User: The binder covers a target surface where strands, helices and loops meet. The target is a bacterial NYN domain-containing protein: MAVRQLVIVDADTVAGWRRSTPSLAQLWSAVEDLRTAEPDVTVAVIADASLKWALTAEERDAVDEAVGAGRMLFPPAGCEGGHVAFIAEVVRRAEEQGRSPVVITDQAVPQARICRVRREGDRWAFDLSEAKVTKVTRAAPQHRRRRGKADQDS

The starting design is a helical minibinder: MDKEFIDLYMEAVDLEREARNLGDKEAYREVFKLLAEFSFGYFLTPEEQEEARKEIRAIRRKLEERRR

Predicted complex (target, then binder):
């Protein structure tokens, strides 16, 4: 059986894209456009539990409703490193199974194919084929930080 | 994080896509109930993972029957 493309949506990135206060309506608009444009991809929406507290009061209950309805996942309690670390684990596991997931995020996710959030007119656009591997070789060195041009080649 | 937990979660998300594309409203409801449980701390133990696996198989079987 052919392995379907897995797309992981970092809810915090999408809800907050070009906003000072994140919006669930913006998140769901983007997810809906993704599913319409790519009906054959598997979509996982993963949020940090703290997203609820960054939203307006009107949207806080909607976070709980979305999680309780299974439309959005919080990493289980005790997941060290929050939702970004959990997404990295999902990527690692999916790659071990022969999948090549794409992550829609503005965060550094080691070894992940990253897809940028952008708009075309009144729709969200996703160029999944143009997703690029994150090159994260400089984070947390053993000593103090020293980085002339390391970000370019590391 | 437990590799089995993540494997089961990815299977459940695959099932959501299949149920959505087939228009199977009952399977869709069952999958979303299952997905919610991952967020509420279920399926962290081997016993819970076996139950999730049984539920996933049952839903997949229903979807396969729908395709006929």

What lies on that surface?

Model: Nonpolar target residues such as A44, L73, F86 and V90 are bordered by arginines, including R35, R93 and R99. The binder's first helix crosses this patch, and its second follows the target from V67 to P76. All structures and binding effects here are computed rather than measured, and may be mistaken.

User: For the first trial, does the binder substitution Y9D weaken binding?

Model: Yes, it is predicted to weaken it greatly. Y9, in the first helix, rests against target A44 and L73, and with aspartate no reliable complex emerges. A short, charged side chain probably cannot cover that nonpolar patch.

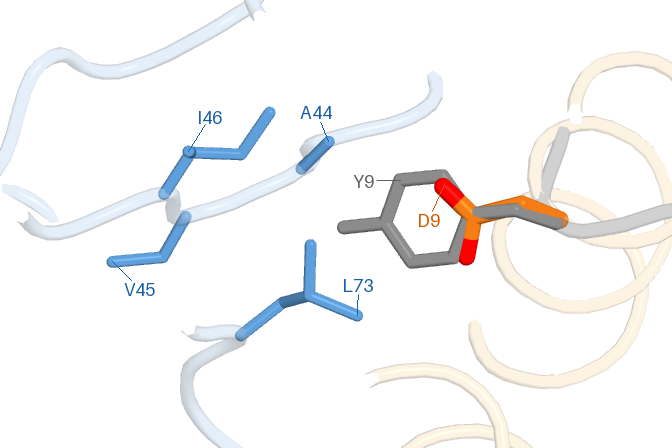
Y9D near target A44 and L73, with the old side chain gray, the new one orange and target residues blue. The close-ups each come from a single predicted structure, whose polar contacts are dashed; a bond that most other predictions lack is treated as absent in the text.

User: How does R17I affect the bound state?

Model: It is strongly destabilised in the prediction. R17 lies along target R4, D40, V41 and T42, hydrogen bonding to T42. The variant has no dependable placement, perhaps because isoleucine lacks both the reach and the polar tip.

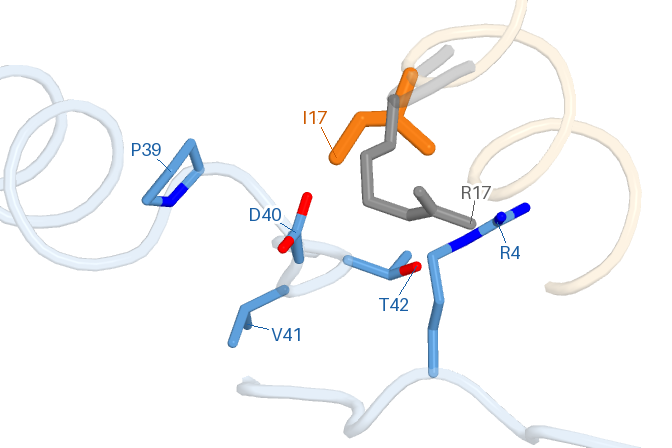
R17I beside target R4, D40, V41 and T42.

User: Suppose D7E/F32I/A36L goes in. What happens to binding?

Model: Predicted binding drops sharply. D7 forms a salt bridge with target R93 and a hydrogen bond with Q97, while second-helix F32 and A36 touch target R71 and G68. Leucine might crowd G68, but the variant's position is uncertain and no single substitution can be blamed.

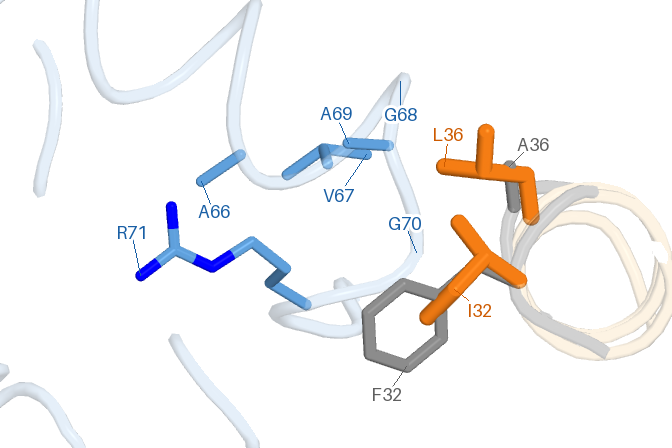
A36L and F32I near target G68 and R71.

User: Should F5L/R17L/R20L bind worse than the current lead?

Model: Yes, it is expected to bind far worse, with no clear docking position. F5 had covered target P76 and F86, and R20 had lain against target R35. Losing R17's hydrogen bond may matter, as suggested by R17I, though the effects are not separated.

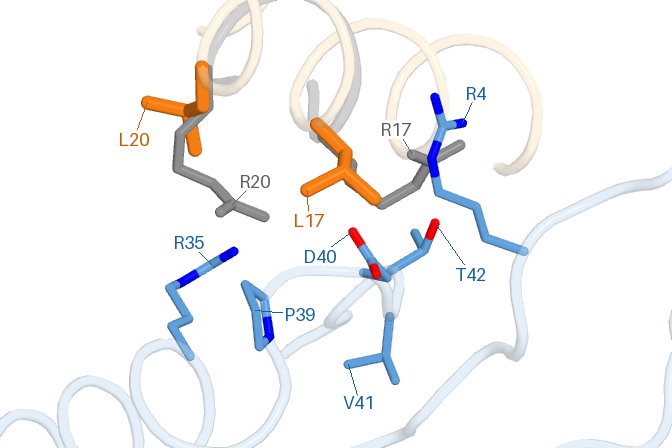
R17L and R20L near target R35, D40 and T42.

User: Would D7S/E16D/A36E bind better or worse?

Model: Much worse, by prediction, and its contacts cannot be trusted. Serine gives up D7's salt bridge, aspartate shortens the acid that paired with target R35, and glutamate brings bulk and charge beside target G68. Any of these could contribute.

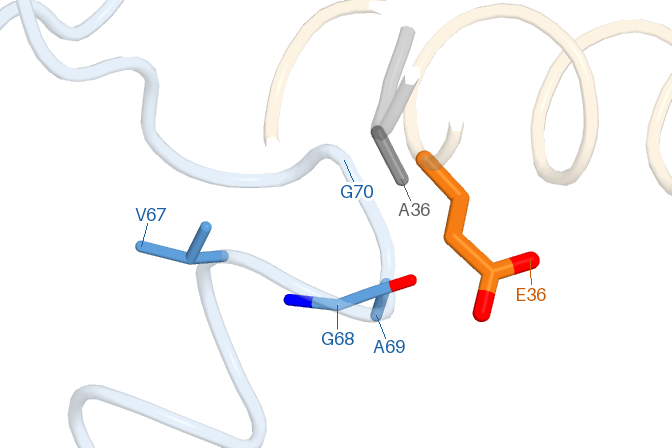
A36E beside target V67, G68 and A69.

User: Is binding preserved, improved or reduced after M1F/D14V/F40M?

Model: Greatly reduced in the model, which finds no convincing complex. M1 had touched target P76, C79 and F86, and F40 target V67 and G68. Valine cannot reproduce D14's hydrogen bond to target T42 or salt bridge to R99, a plausible but unisolated cost.

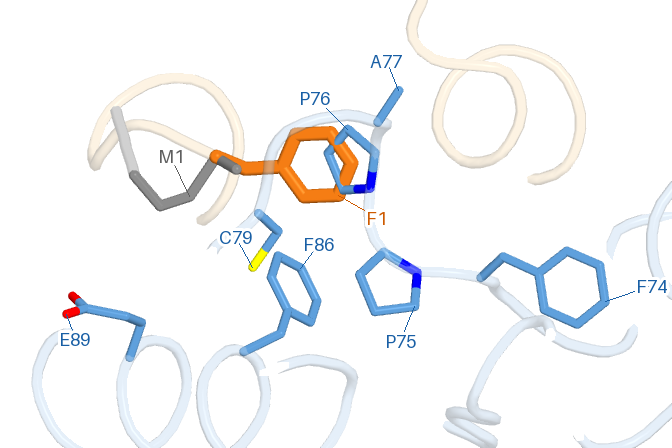
M1F near target P76, C79 and F86.

User: Does F43N weaken binding?

Model: No, it is predicted to strengthen it, and this becomes the current lead. F43, in the loop after the second helix, had no consistent contact, whereas asparagine meets target P76. Binder G41 gains a backbone hydrogen bond with target A77, although M1 and L44 leave P76. The smaller, polar residue may let the loop settle more favorably.

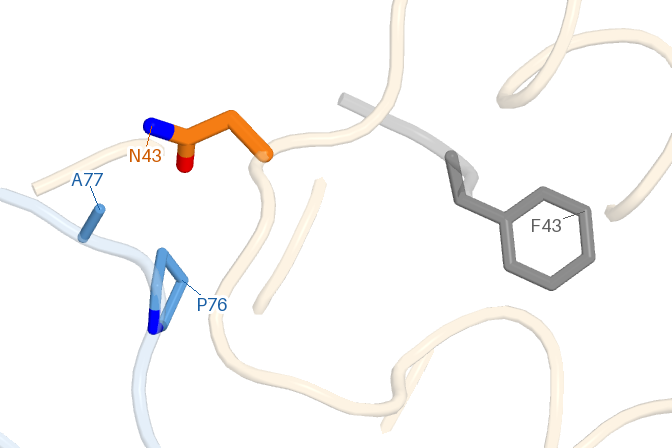
F43N beside target P76 and A77.

User: What does R20Y do to the bound state?

Model: It is heavily destabilised in the prediction, leaving no credible arrangement. In the current lead, R20 lies against target R35 despite their like charges, and hydrogen bonds to the backbone of target P39 and V41. A rigid ring probably cannot follow that path.

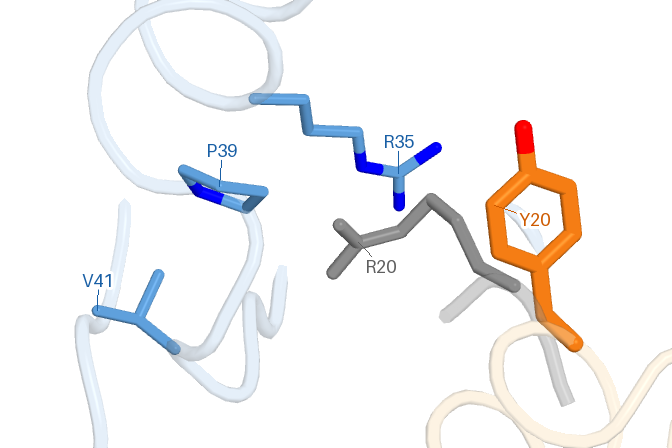
R20Y near target R35, P39 and V41.

User: If M10Q is introduced, what happens to binding?

Model: Computed binding falls steeply. M10 nestles against target V90, R93 and A94, and the variant has no well-defined bound position. Glutamine is similar in length, so placing a polar amide on this largely nonpolar surface is the likely problem.

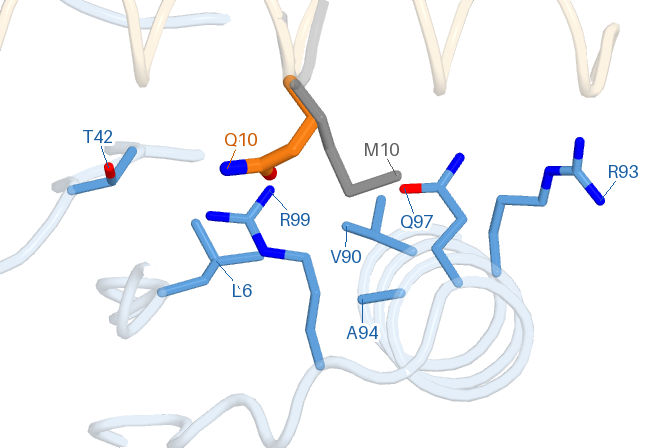
M10Q among target V90, R93 and A94.

User: Should I6V bind worse than the current lead?

Model: Yes, far worse is the prediction, with no secure placement. I6 fits among target F86, E89, V90 and R93. Valine is just one carbon smaller, which suggests that this site needs to be filled closely.

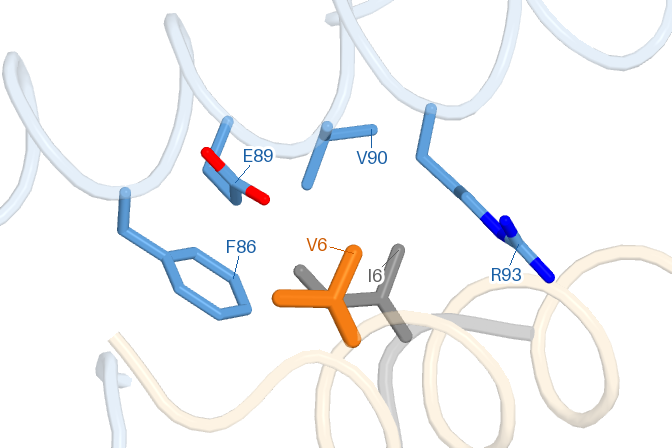
I6V among target F86, E89, V90 and R93.

User: Would G41A bind better or worse?

Model: It is expected to bind much worse. The backbone of loop residue G41 hydrogen bonds to target A77, and with alanine the complex is unresolved. The added methyl may crowd the target or disfavor a bend that glycine allows.

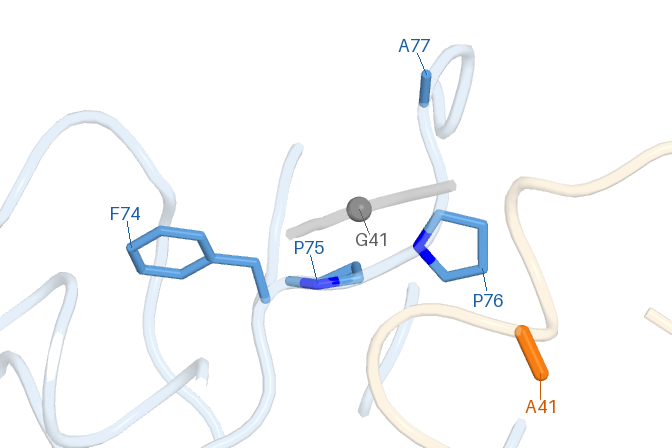
G41A near target P76 and A77.

User: Is binding preserved, improved or reduced with D7Y?

Model: Reduced, according to the prediction. Tyrosine lies against target R93 and Q97 and hydrogen bonds to E96, but the salt bridge is gone. Binder F5 also leaves target P76 and F86, and G41 loses its bond to A77. New contacts from binder Y42 apparently do not compensate.

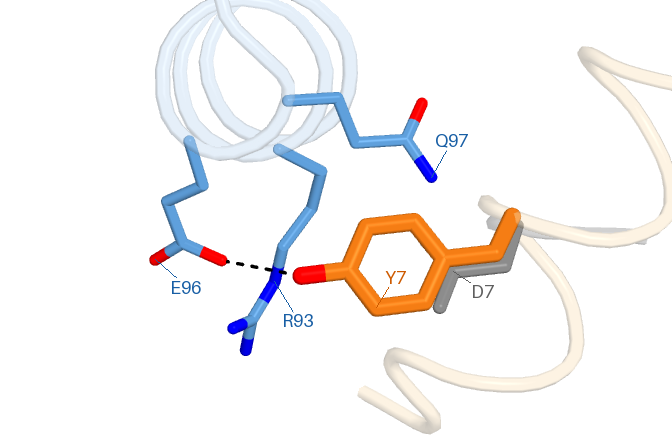
D7Y beside target R93, E96 and Q97.

User: Does F32M weaken binding?

Model: No, it is predicted to strengthen it greatly, giving a new current lead that also carries F43N. Methionine touches target G70 and R71 just as phenylalanine did, so those contacts alone don't explain the gain. Binder A36 regains target G68, and S39 hydrogen bonds to the backbone of target M72, hinting that a flexible side chain seats the second helix better.

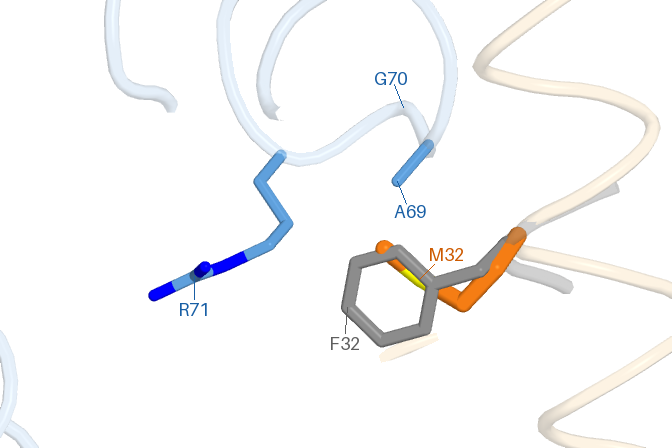
F32M beside target G70 and R71.

User: How does the bound state respond to E16F/L35M/F38L?

Model: It is severely destabilised in the model, and no trustworthy structure results. E16 had paired with target R35, L35 had rested on target G70, and F38 had only grazed target L73. These contacts don't reveal which substitution is responsible.

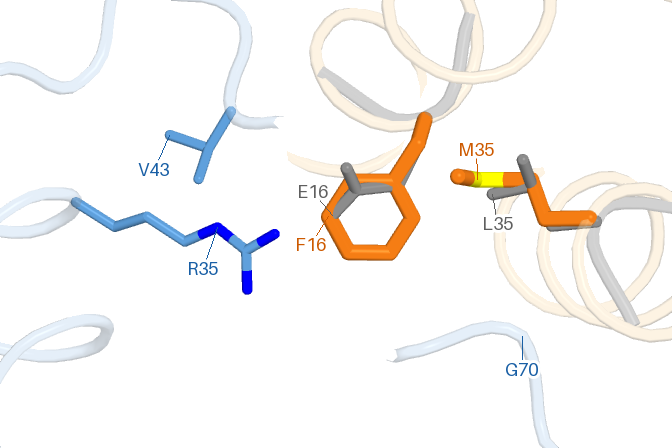
E16F and L35M near target R35, V43 and G70.

User: Say V13L/E16R/F40Q goes in. What happens to binding?

Model: Predicted binding increases, and all three join the current lead. L13 keeps valine's contact with target T42 and also reaches A44. R16 trades the salt bridge with target R35 for a hydrogen bond to the V43 backbone, despite the nearby like charge. Q40 replaces a ring's contact with target V67 and G68 by a hydrogen bond to the V67 backbone. Binder R20 also gains a salt bridge with target E32. The credit cannot be divided, but an acid at binder position 16 appears dispensable.

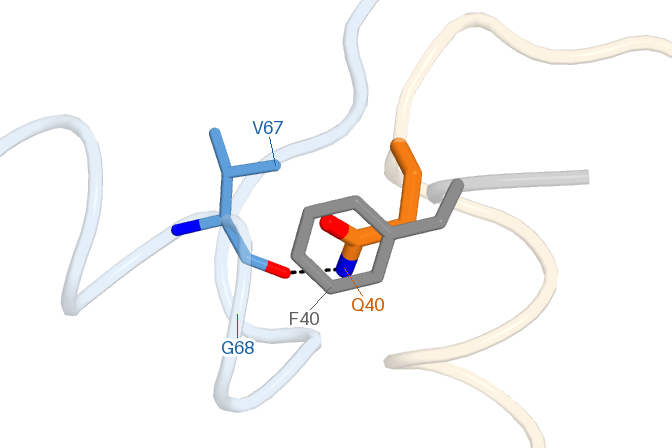
F40Q beside target V67 and G68.

User: Should E11W bind worse than the current lead?

Model: Yes, it is modelled as worse. E11 only brushes target R99, and tryptophan does little more with R99 and Q97. Meanwhile binder F5 loses target P76 and F86, so the bulky ring may shift the first helix for little return.

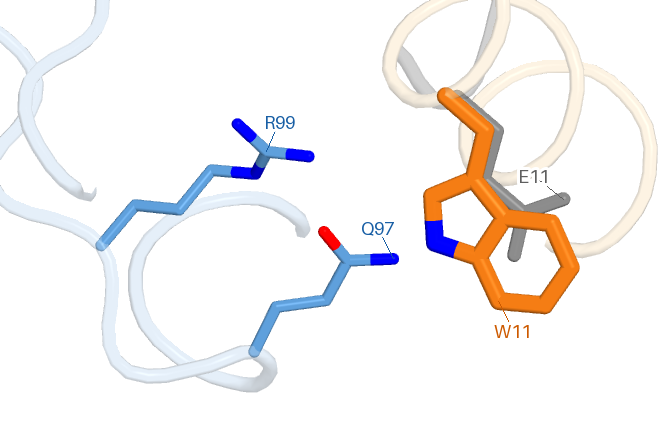
E11W near target Q97 and R99.

User: Would D7R/E18S/R20K bind better or worse?

Model: Worse, in the prediction. R7 touches target Q97 but lacks the salt bridge to R93, K20 scarcely reaches target E32, and position 18 has no lasting contact either way. Binder F5 again leaves target P76 and F86. The lost charge pairs are plausible causes, though neither is isolated.

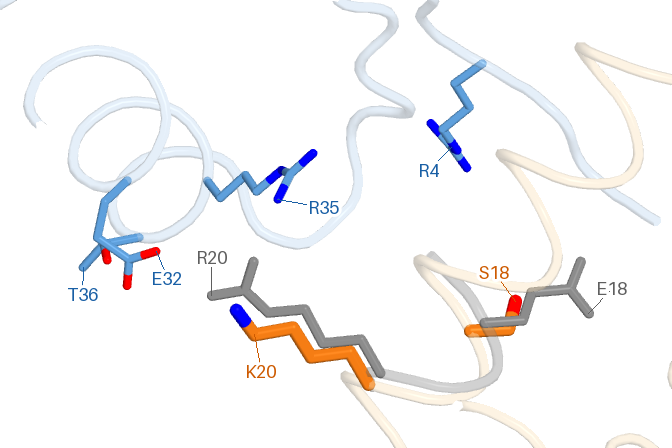
R20K and E18S with target R4, E32, R35 and T36.

User: Which design is best overall?

Model: The one carrying V13L/E16R/M32 in place of F32, plus F40Q/F43N. It has a confidently modelled interface and is predicted to bind far better than the start: MDKEFIDLYMEALDLRREARNLGDKEAYREVMKLLAEFSQGYNLTPEEQEEARKEIRAIRRKLEERRR

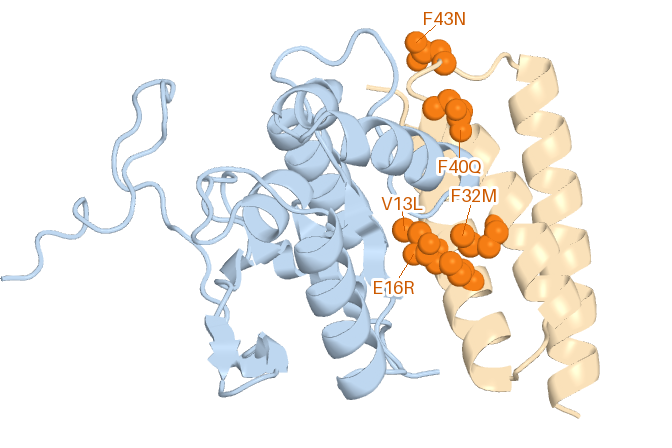
The final complex, with the target pale blue, the binder pale orange and the changed side chains as orange spheres.

User: What does this target want from a binder?

Model: The predictions favor a closely fitted nonpolar face on the first helix: binder Y9 over target A44 and L73, and I6 and M10 around target V90, with F5 on target P76 and F86. Around that face they favor an acid at binder position 7 for target R93, and long, hydrogen-bonding arginines at 17 and 20. D14's pairing with target R99 is also retained, though never tested alone.

Along the target's V67 to A77 stretch, they favor flexible methionine at binder position 32, glycine at 41 and asparagine at 43. L13, R16 and Q40 are supported only as a set.

The predictions argue against polar replacements at binder positions 9 and 10, shortening I6, enlarging G41, putting a branched nonpolar residue at 17, and adding bulky aromatic rings at 7, 11 or 20.